A glycine in a loop of the target, a bacterial ArsR-family transcriptional regulator, is the most distinctive residue of this site: lacking a side chain, it leaves its backbone open to a partner. The binder is an antibody Fv.

Target sequence: MPRAAPHRSLRYLQTISLFANLLTMTALLAKLTALANPKRLKILELLAEPGRHFGPGCYDQAAGVCGLYLAQALGISPPTASSHLKLLEQAGFLTAQRIGKFTYFKRTPGASRDLADTIRSL

Starting design: VH: QVQLVQSGAEVKKPGASVKVSCKASGYTFTDYNMHWVRQAPGQGLEWVGWIAPGEDDAFYAQKFRGRVTMTRDTSISTAYMELSRLRSDDTAVYYCARFPHPVKTEPSEFAPWGRGTLVTVSS VL: QAVLTQPPSVSGAPGQRVTISCTGSSSNSGAGLRVHWYQQLPGTAPKLLIYENNKRPSGVPDRFSGSKSGTSASLAITGLQAEDEADYYCQSFDVGLAELVFGGGTQLTVL

The two are predicted to dock like this:
């Protein structure tokens, strides 16, 4: 018995849908994994209102807070802070800007709200 | 009450190592960095580094990198500073202390210093 | 070279006012950094005297005060008393080194 073209097309579409769902869940898992650490959550808290936690000269209004000030604020070494900041940046929660020999970090606008909306729609 | 109790005075020869202890009480040891500061006779205060006991993470002043190791034993709330390849200019009183935190500010009367440990390095 | 500069000594008579300066270098951009002050009485460990530029710990008399303007900080002692004879250190954070740093210290003599 010959197979109809809709049968082959349906299986192809089912495979694409499964692949797209796996990619969506992989991206969500990466974001949740980036947040699953007390120091990384604290970084986001501090950077929500940098003027409350860092005095004038410790942060740039446009670029954010220097990574070395964040290391001091968290009570962790500069290499450890850099690892945490990189994970948050790669997950889309922070943006980084190098100014001279220092790297400044600020929150990506809307990133936390977008994640919360995604979780609500599960 | 908050206390930092340090180990007793040490006399060492050049090239040896010394390990100073600092036992904390009256607060949650793992919540605050422990700093080490030294003071040579008749001289000022010199910061050596800190350990974060909860994370077992440490950071040393550049001058001491390669010669100092800071460790802790959380089961007895004790921090340690080990300085190796001692020279005569390492003769100093070594203090452990908590410092004011730039973000996490407890009442400042809880920024204690140990009484100091005299380390003498002589031939 | 020292990151925080203090005068090596100051003196005053009982009842007088003295100040001790603490100046950061432009190389560390000490601006925006918080300054703390410690008192070290002869033969004792240092004790926190002023924190976060101008705040007094509980138990420190209000005749001790701190201020900061730009890269310069100042400790003021009014109503000077004999027991104020001590060494005084400022302390801050050097961003370039990622290190805590002390000033060189100021020996206060009460005449």

All structures and outcomes here come from computation rather than measurement. Binder residues are marked heavy or light, and numbering runs sequentially along each chain, making the glycine target G75. Each mutant is made from, and compared with, the best design so far.

The heavy E55K mutant is predicted to bind more weakly than the starting design. The glutamate forms a salt bridge with target K39. The mutant cannot be placed reliably on the target, but repulsion between the two lysines is a plausible cause.

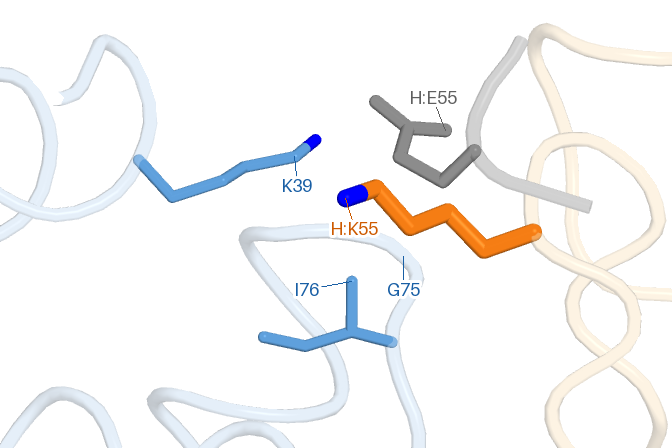
Heavy E55K is shown near target K39, with the old side chain gray, the new one orange and target residues blue. Dashes in these pictures mark polar contacts in a single prediction; the discussion ignores those that don't recur across predictions.

The model suggests that heavy E55Q + light V95H lowers affinity. Glutamine removes the charge facing target K39, while histidine brings a polar ring where valine rests against target L68, Y69 and F102. The new contacts are uncertain, and either swap could be responsible.

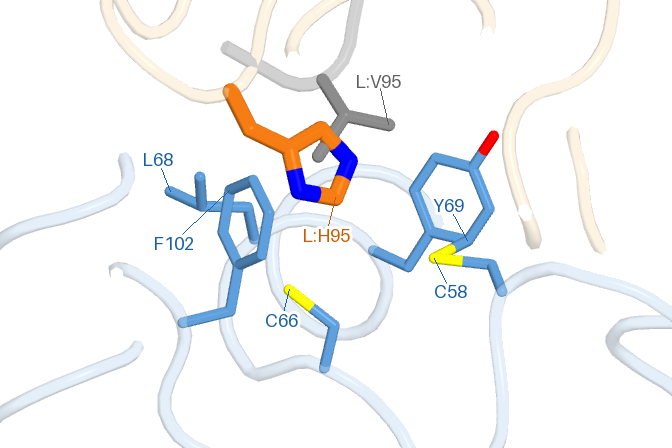
Light V95H is shown with target L68, Y69 and F102.

The predicted interaction suffers with heavy W50Y + heavy F59Q. The tryptophan covers target G75, I76 and S77, and the phenylalanine lies against target S77 and P78. No dependable structure emerges, but a smaller ring and a flexible amide probably cover this stretch less well.

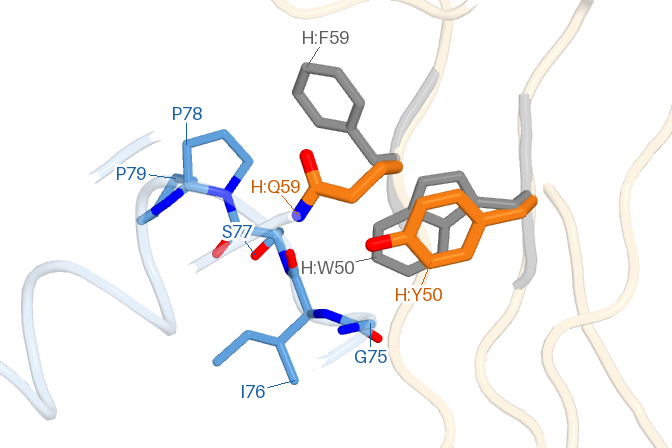
Heavy W50Y + heavy F59Q is overlaid on the earlier pose along target G75 to P79.

The expected effect of heavy W50N + light F93K is weaker binding. Both swaps remove aromatic rings, one from the target G75 loop and the other from target Y69 and Q72. Lost packing is a reasonable inference, although the replacements cannot be located with confidence.

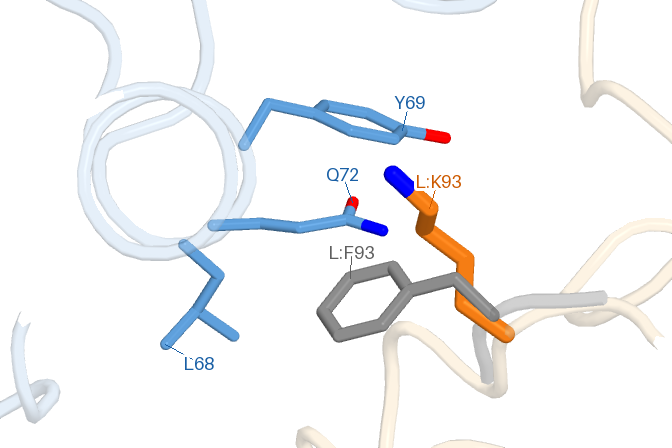
Light F93K is overlaid on the earlier pose beside target L68, Y69 and Q72.

The heavy N33H + light G32R mutant is expected to bind less tightly. Heavy N33 sits against target G75 and hydrogen-bonds to its backbone, while light G32 only grazes target G55, G57 and C58. Both replacements are larger and may crowd the interface, though their arrangement is unresolved.

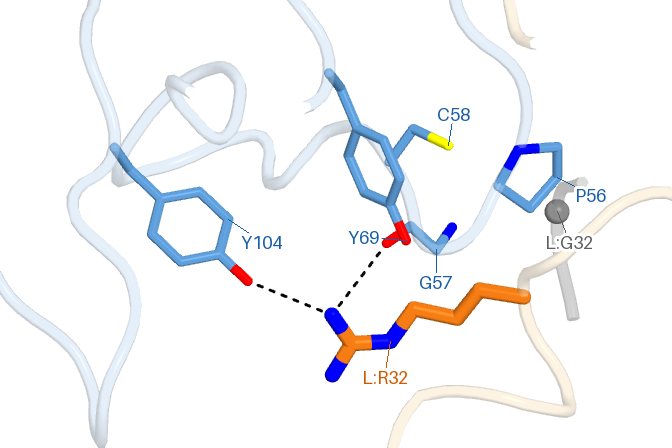
Light G32R is shown near target G57, C58 and Y69.

According to the model, heavy N33Y + light A31V leaves affinity lower than before. Tyrosine replaces the small amide bonded to target G75, and valine enlarges a residue that just brushes target P56 and G57. Without a trustworthy structure, a poor steric fit remains conjecture.

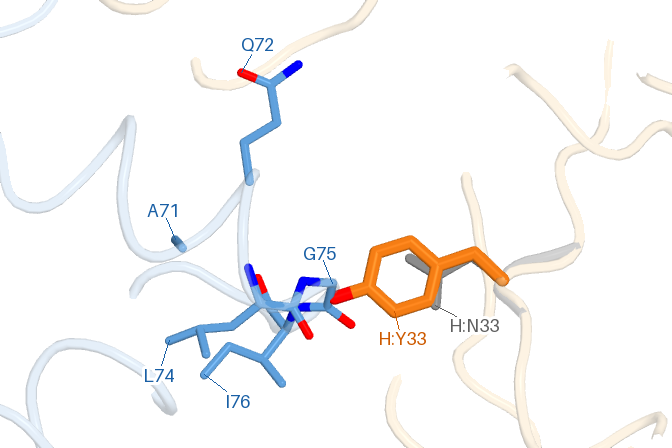
Heavy N33Y is overlaid on the earlier pose near target Q72, G75 and I76.

The computed interaction weakens with heavy H101V. This CDR-H3 histidine contacts target A73 and hydrogen-bonds to its backbone. The valine's position is uncertain, but its side chain cannot form that bond, which may explain the loss.

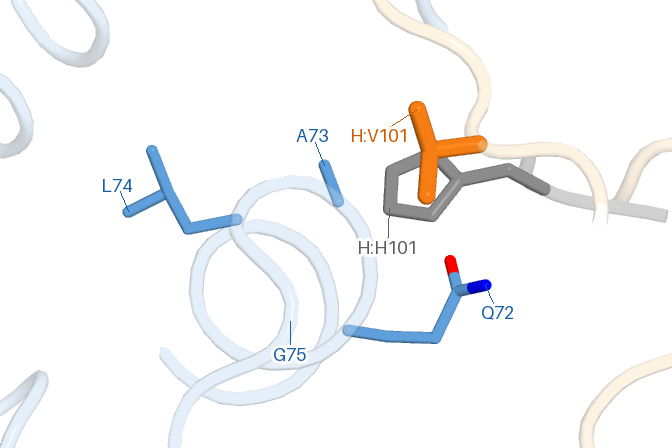
Heavy H101V is shown beside target Q72 and A73.

The predicted result of heavy A52L + light F93N is weaker binding. Leucine adds bulk where alanine skims target G75, and asparagine removes the ring lying against target Y69 and Q72. The model settles on no clear complex, and the two effects cannot be separated.

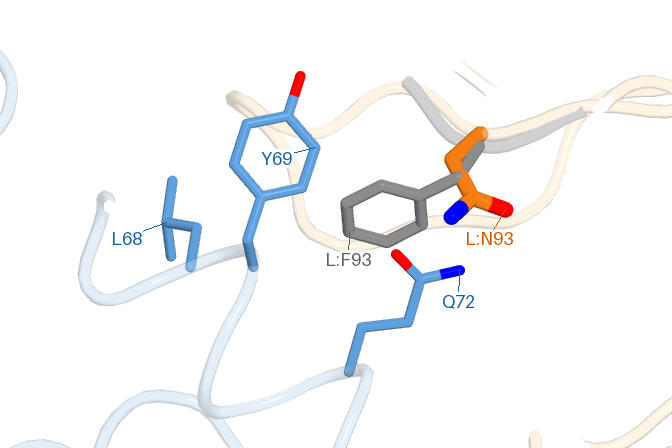
Light F93N is overlaid on the earlier pose with target Y69 and Q72.

The heavy N33S + heavy W50M mutant is expected to show weaker binding. Both original residues meet target G75. Serine may be too short to keep the backbone hydrogen bond, and methionine lacks tryptophan's broad face, but no reliable geometry confirms either idea.

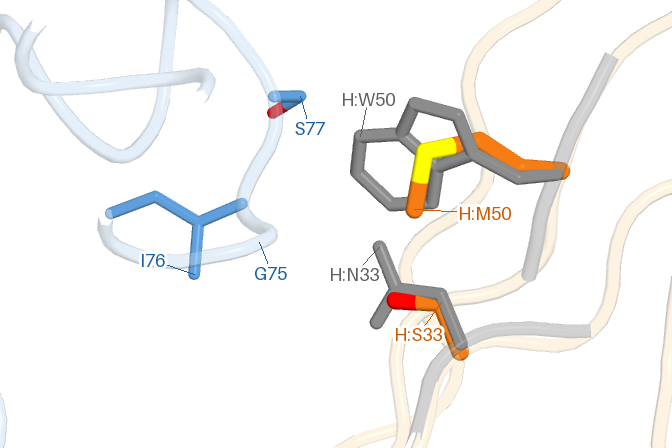
Heavy N33S + heavy W50M is overlaid on the earlier pose at target G75, I76 and S77.

The model suggests that heavy N33H alone reduces affinity, so this swap is unfavorable even without light G32R. Its contacts are undetermined. Histidine can form hydrogen bonds, but its ring probably cannot reproduce asparagine's fit against the target G75 backbone.

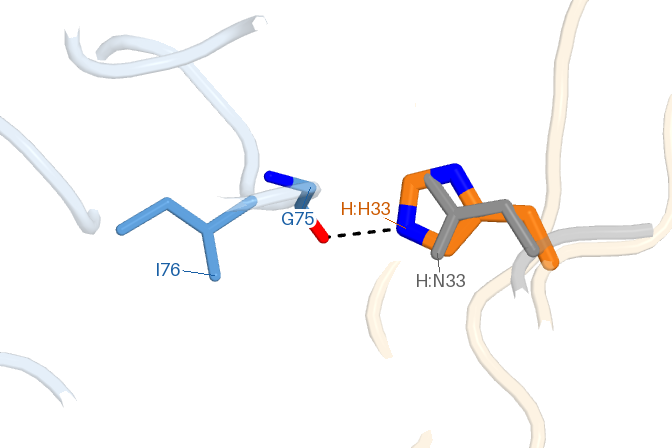
Heavy N33H is shown beside target G75 and I76.

The predicted interaction with the heavy A52N mutant benefits greatly. Alanine makes only glancing contact with target G75, whereas asparagine hydrogen-bonds to its backbone. A short amide in CDR-H2 appears well suited to reach this exposed main chain. The mutant replaces the starting design as the best design so far.

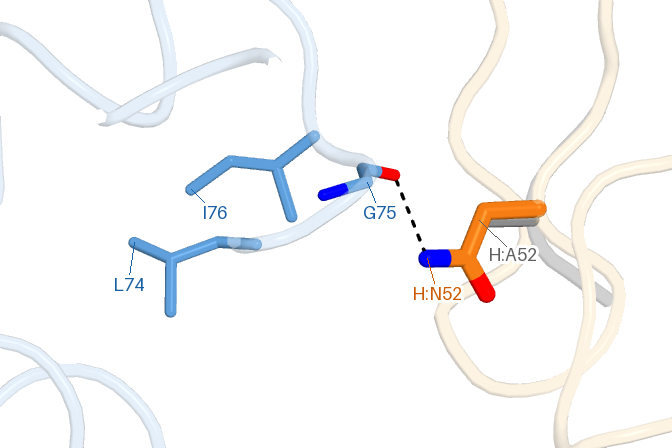
Heavy A52N is shown with target L74, G75 and I76.

On that background, heavy N33D + heavy F59I is predicted to make binding much weaker. Aspartate keeps asparagine's shape but cannot ordinarily donate a hydrogen bond to target G75, and isoleucine removes the flat ring over target S77 and P78. Either could matter, as the complex is not modelled convincingly.

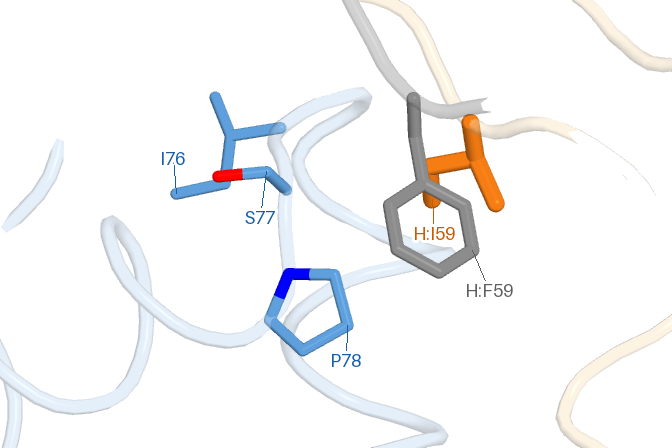
Heavy F59I is shown beside target S77 and P78.

The heavy P102R mutant is expected to bind on par with the best design so far. Proline's contact with target Q72 gives way to a hydrogen bond from arginine to the backbone of target H53, and heavy V103 gains contact with target K42 and L46. Gains and losses may cancel, and the swap is not kept.

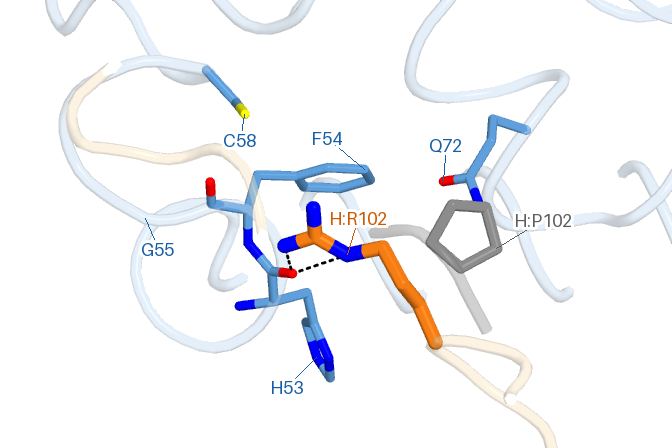
Heavy P102R is shown near target H53 and Q72, with the old binder overlaid on the new pose.

The model suggests that heavy P102Q + light L100D raises affinity. Glutamine lies against target Q72 as proline does, and aspartate comes just within reach of that residue, where leucine has no stable target contact. These small differences do not clearly explain the gain. Both swaps are carried forward.

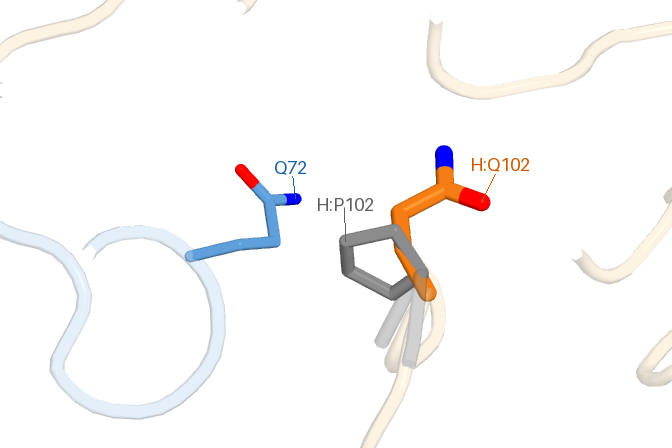
Heavy P102Q is shown beside target Q72.

With light F93D + light V95E, the computed interaction suffers greatly. Aspartate trades phenylalanine's packing against target Q72 for contact with target L68 and hydrogen bonds to target Y69 and Q72. Glutamate keeps valine's contact with target F102 and forms a salt bridge with target K101, but leaves target L68 and Y69. The binder also shifts: despite new contacts from heavy H101 and light R34, heavy E55 loses its packing against target K39, and heavy D57 its hydrogen bonds to target S77. The new polar bonds apparently do not repay this disruption.

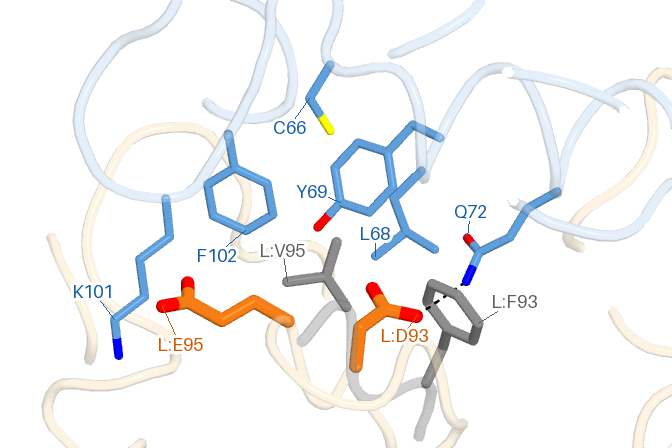
Light F93D + light V95E is shown among target L68, Y69, Q72, K101 and F102.

The predicted effect of heavy N52S + heavy F59A is far weaker binding. Serine may fall short of the target G75 backbone that asparagine reaches, and alanine offers little surface to target S77 and P78. The binding geometry is uncertain, and neither swap is tested alone.

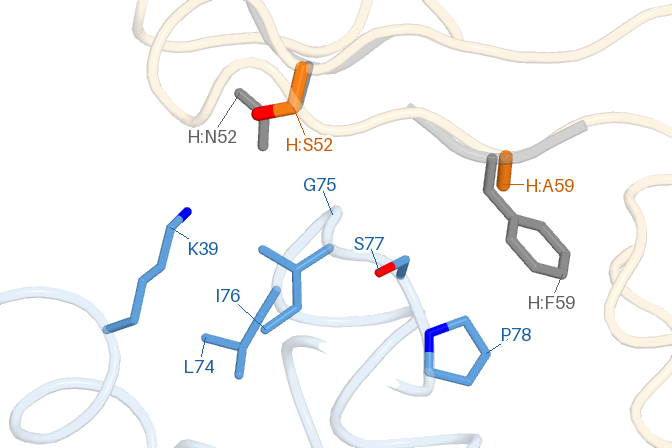
Heavy N52S + heavy F59A is shown near target G75, S77 and P78.

The heavy Q102P + light L33N mutant is predicted to bind more strongly than the best design so far. The restored proline touches target A73 as well as Q72, and asparagine replaces leucine's packing against target Y69 with a hydrogen bond, while heavy V103 loses contact with target F54. Either a stiffer CDR-H3 or the new bond could account for the gain. Both swaps are kept.

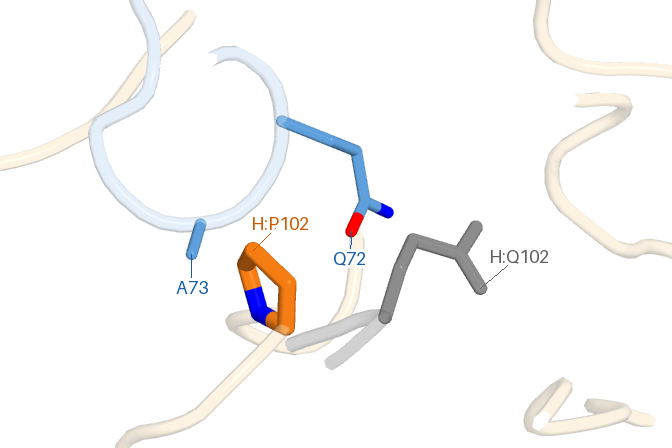
Heavy Q102P is shown beside target Q72 and A73, with the old binder overlaid on the new pose.

The best design overall differs from the start by heavy A52N + light L33N + light L100D. It is predicted to bind far more strongly, through a confidently modelled interface.

Final design: VH: QVQLVQSGAEVKKPGASVKVSCKASGYTFTDYNMHWVRQAPGQGLEWVGWINPGEDDAFYAQKFRGRVTMTRDTSISTAYMELSRLRSDDTAVYYCARFPHPVKTEPSEFAPWGRGTLVTVSS VL: QAVLTQPPSVSGAPGQRVTISCTGSSSNSGAGNRVHWYQQLPGTAPKLLIYENNKRPSGVPDRFSGSKSGTSASLAITGLQAEDEADYYCQSFDVGLAEDVFGGGTQLTVL

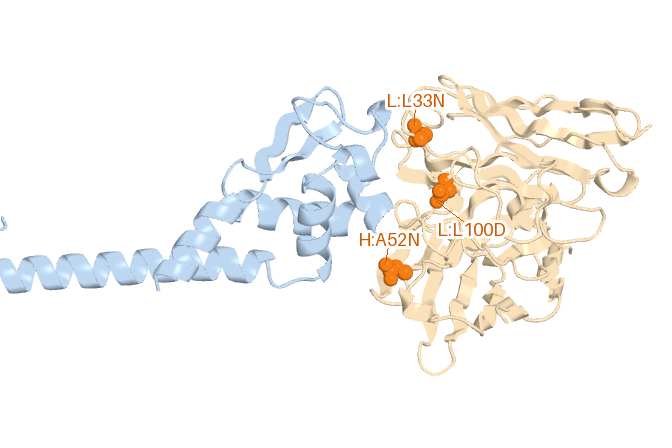
The final complex is shown with the target pale blue, the binder pale orange and side chains that differ from the start as orange spheres.

Against this target, the predictions favor short amides directed at exposed backbone, with asparagines at heavy 33 and heavy 52 both bonding to target G75. Around them, they favor aromatic cover from heavy W50 and F59, an acidic heavy E55 facing target K39, and histidine over valine at heavy 101. Heavy D57, never varied, bonds to target S77 and T80, and heavy P102 rests against target Q72 and A73. On the light chain, where the evidence comes from paired swaps, the preferred combination keeps nonpolar light F93 and V95 against the patch around target Y69, with polar light N33 and D100 alongside. The predictions disfavor rings at heavy 33, a positive charge at heavy 55, smaller replacements for the aromatics, and charged side chains at light 93 and 95, even when these form new polar bonds.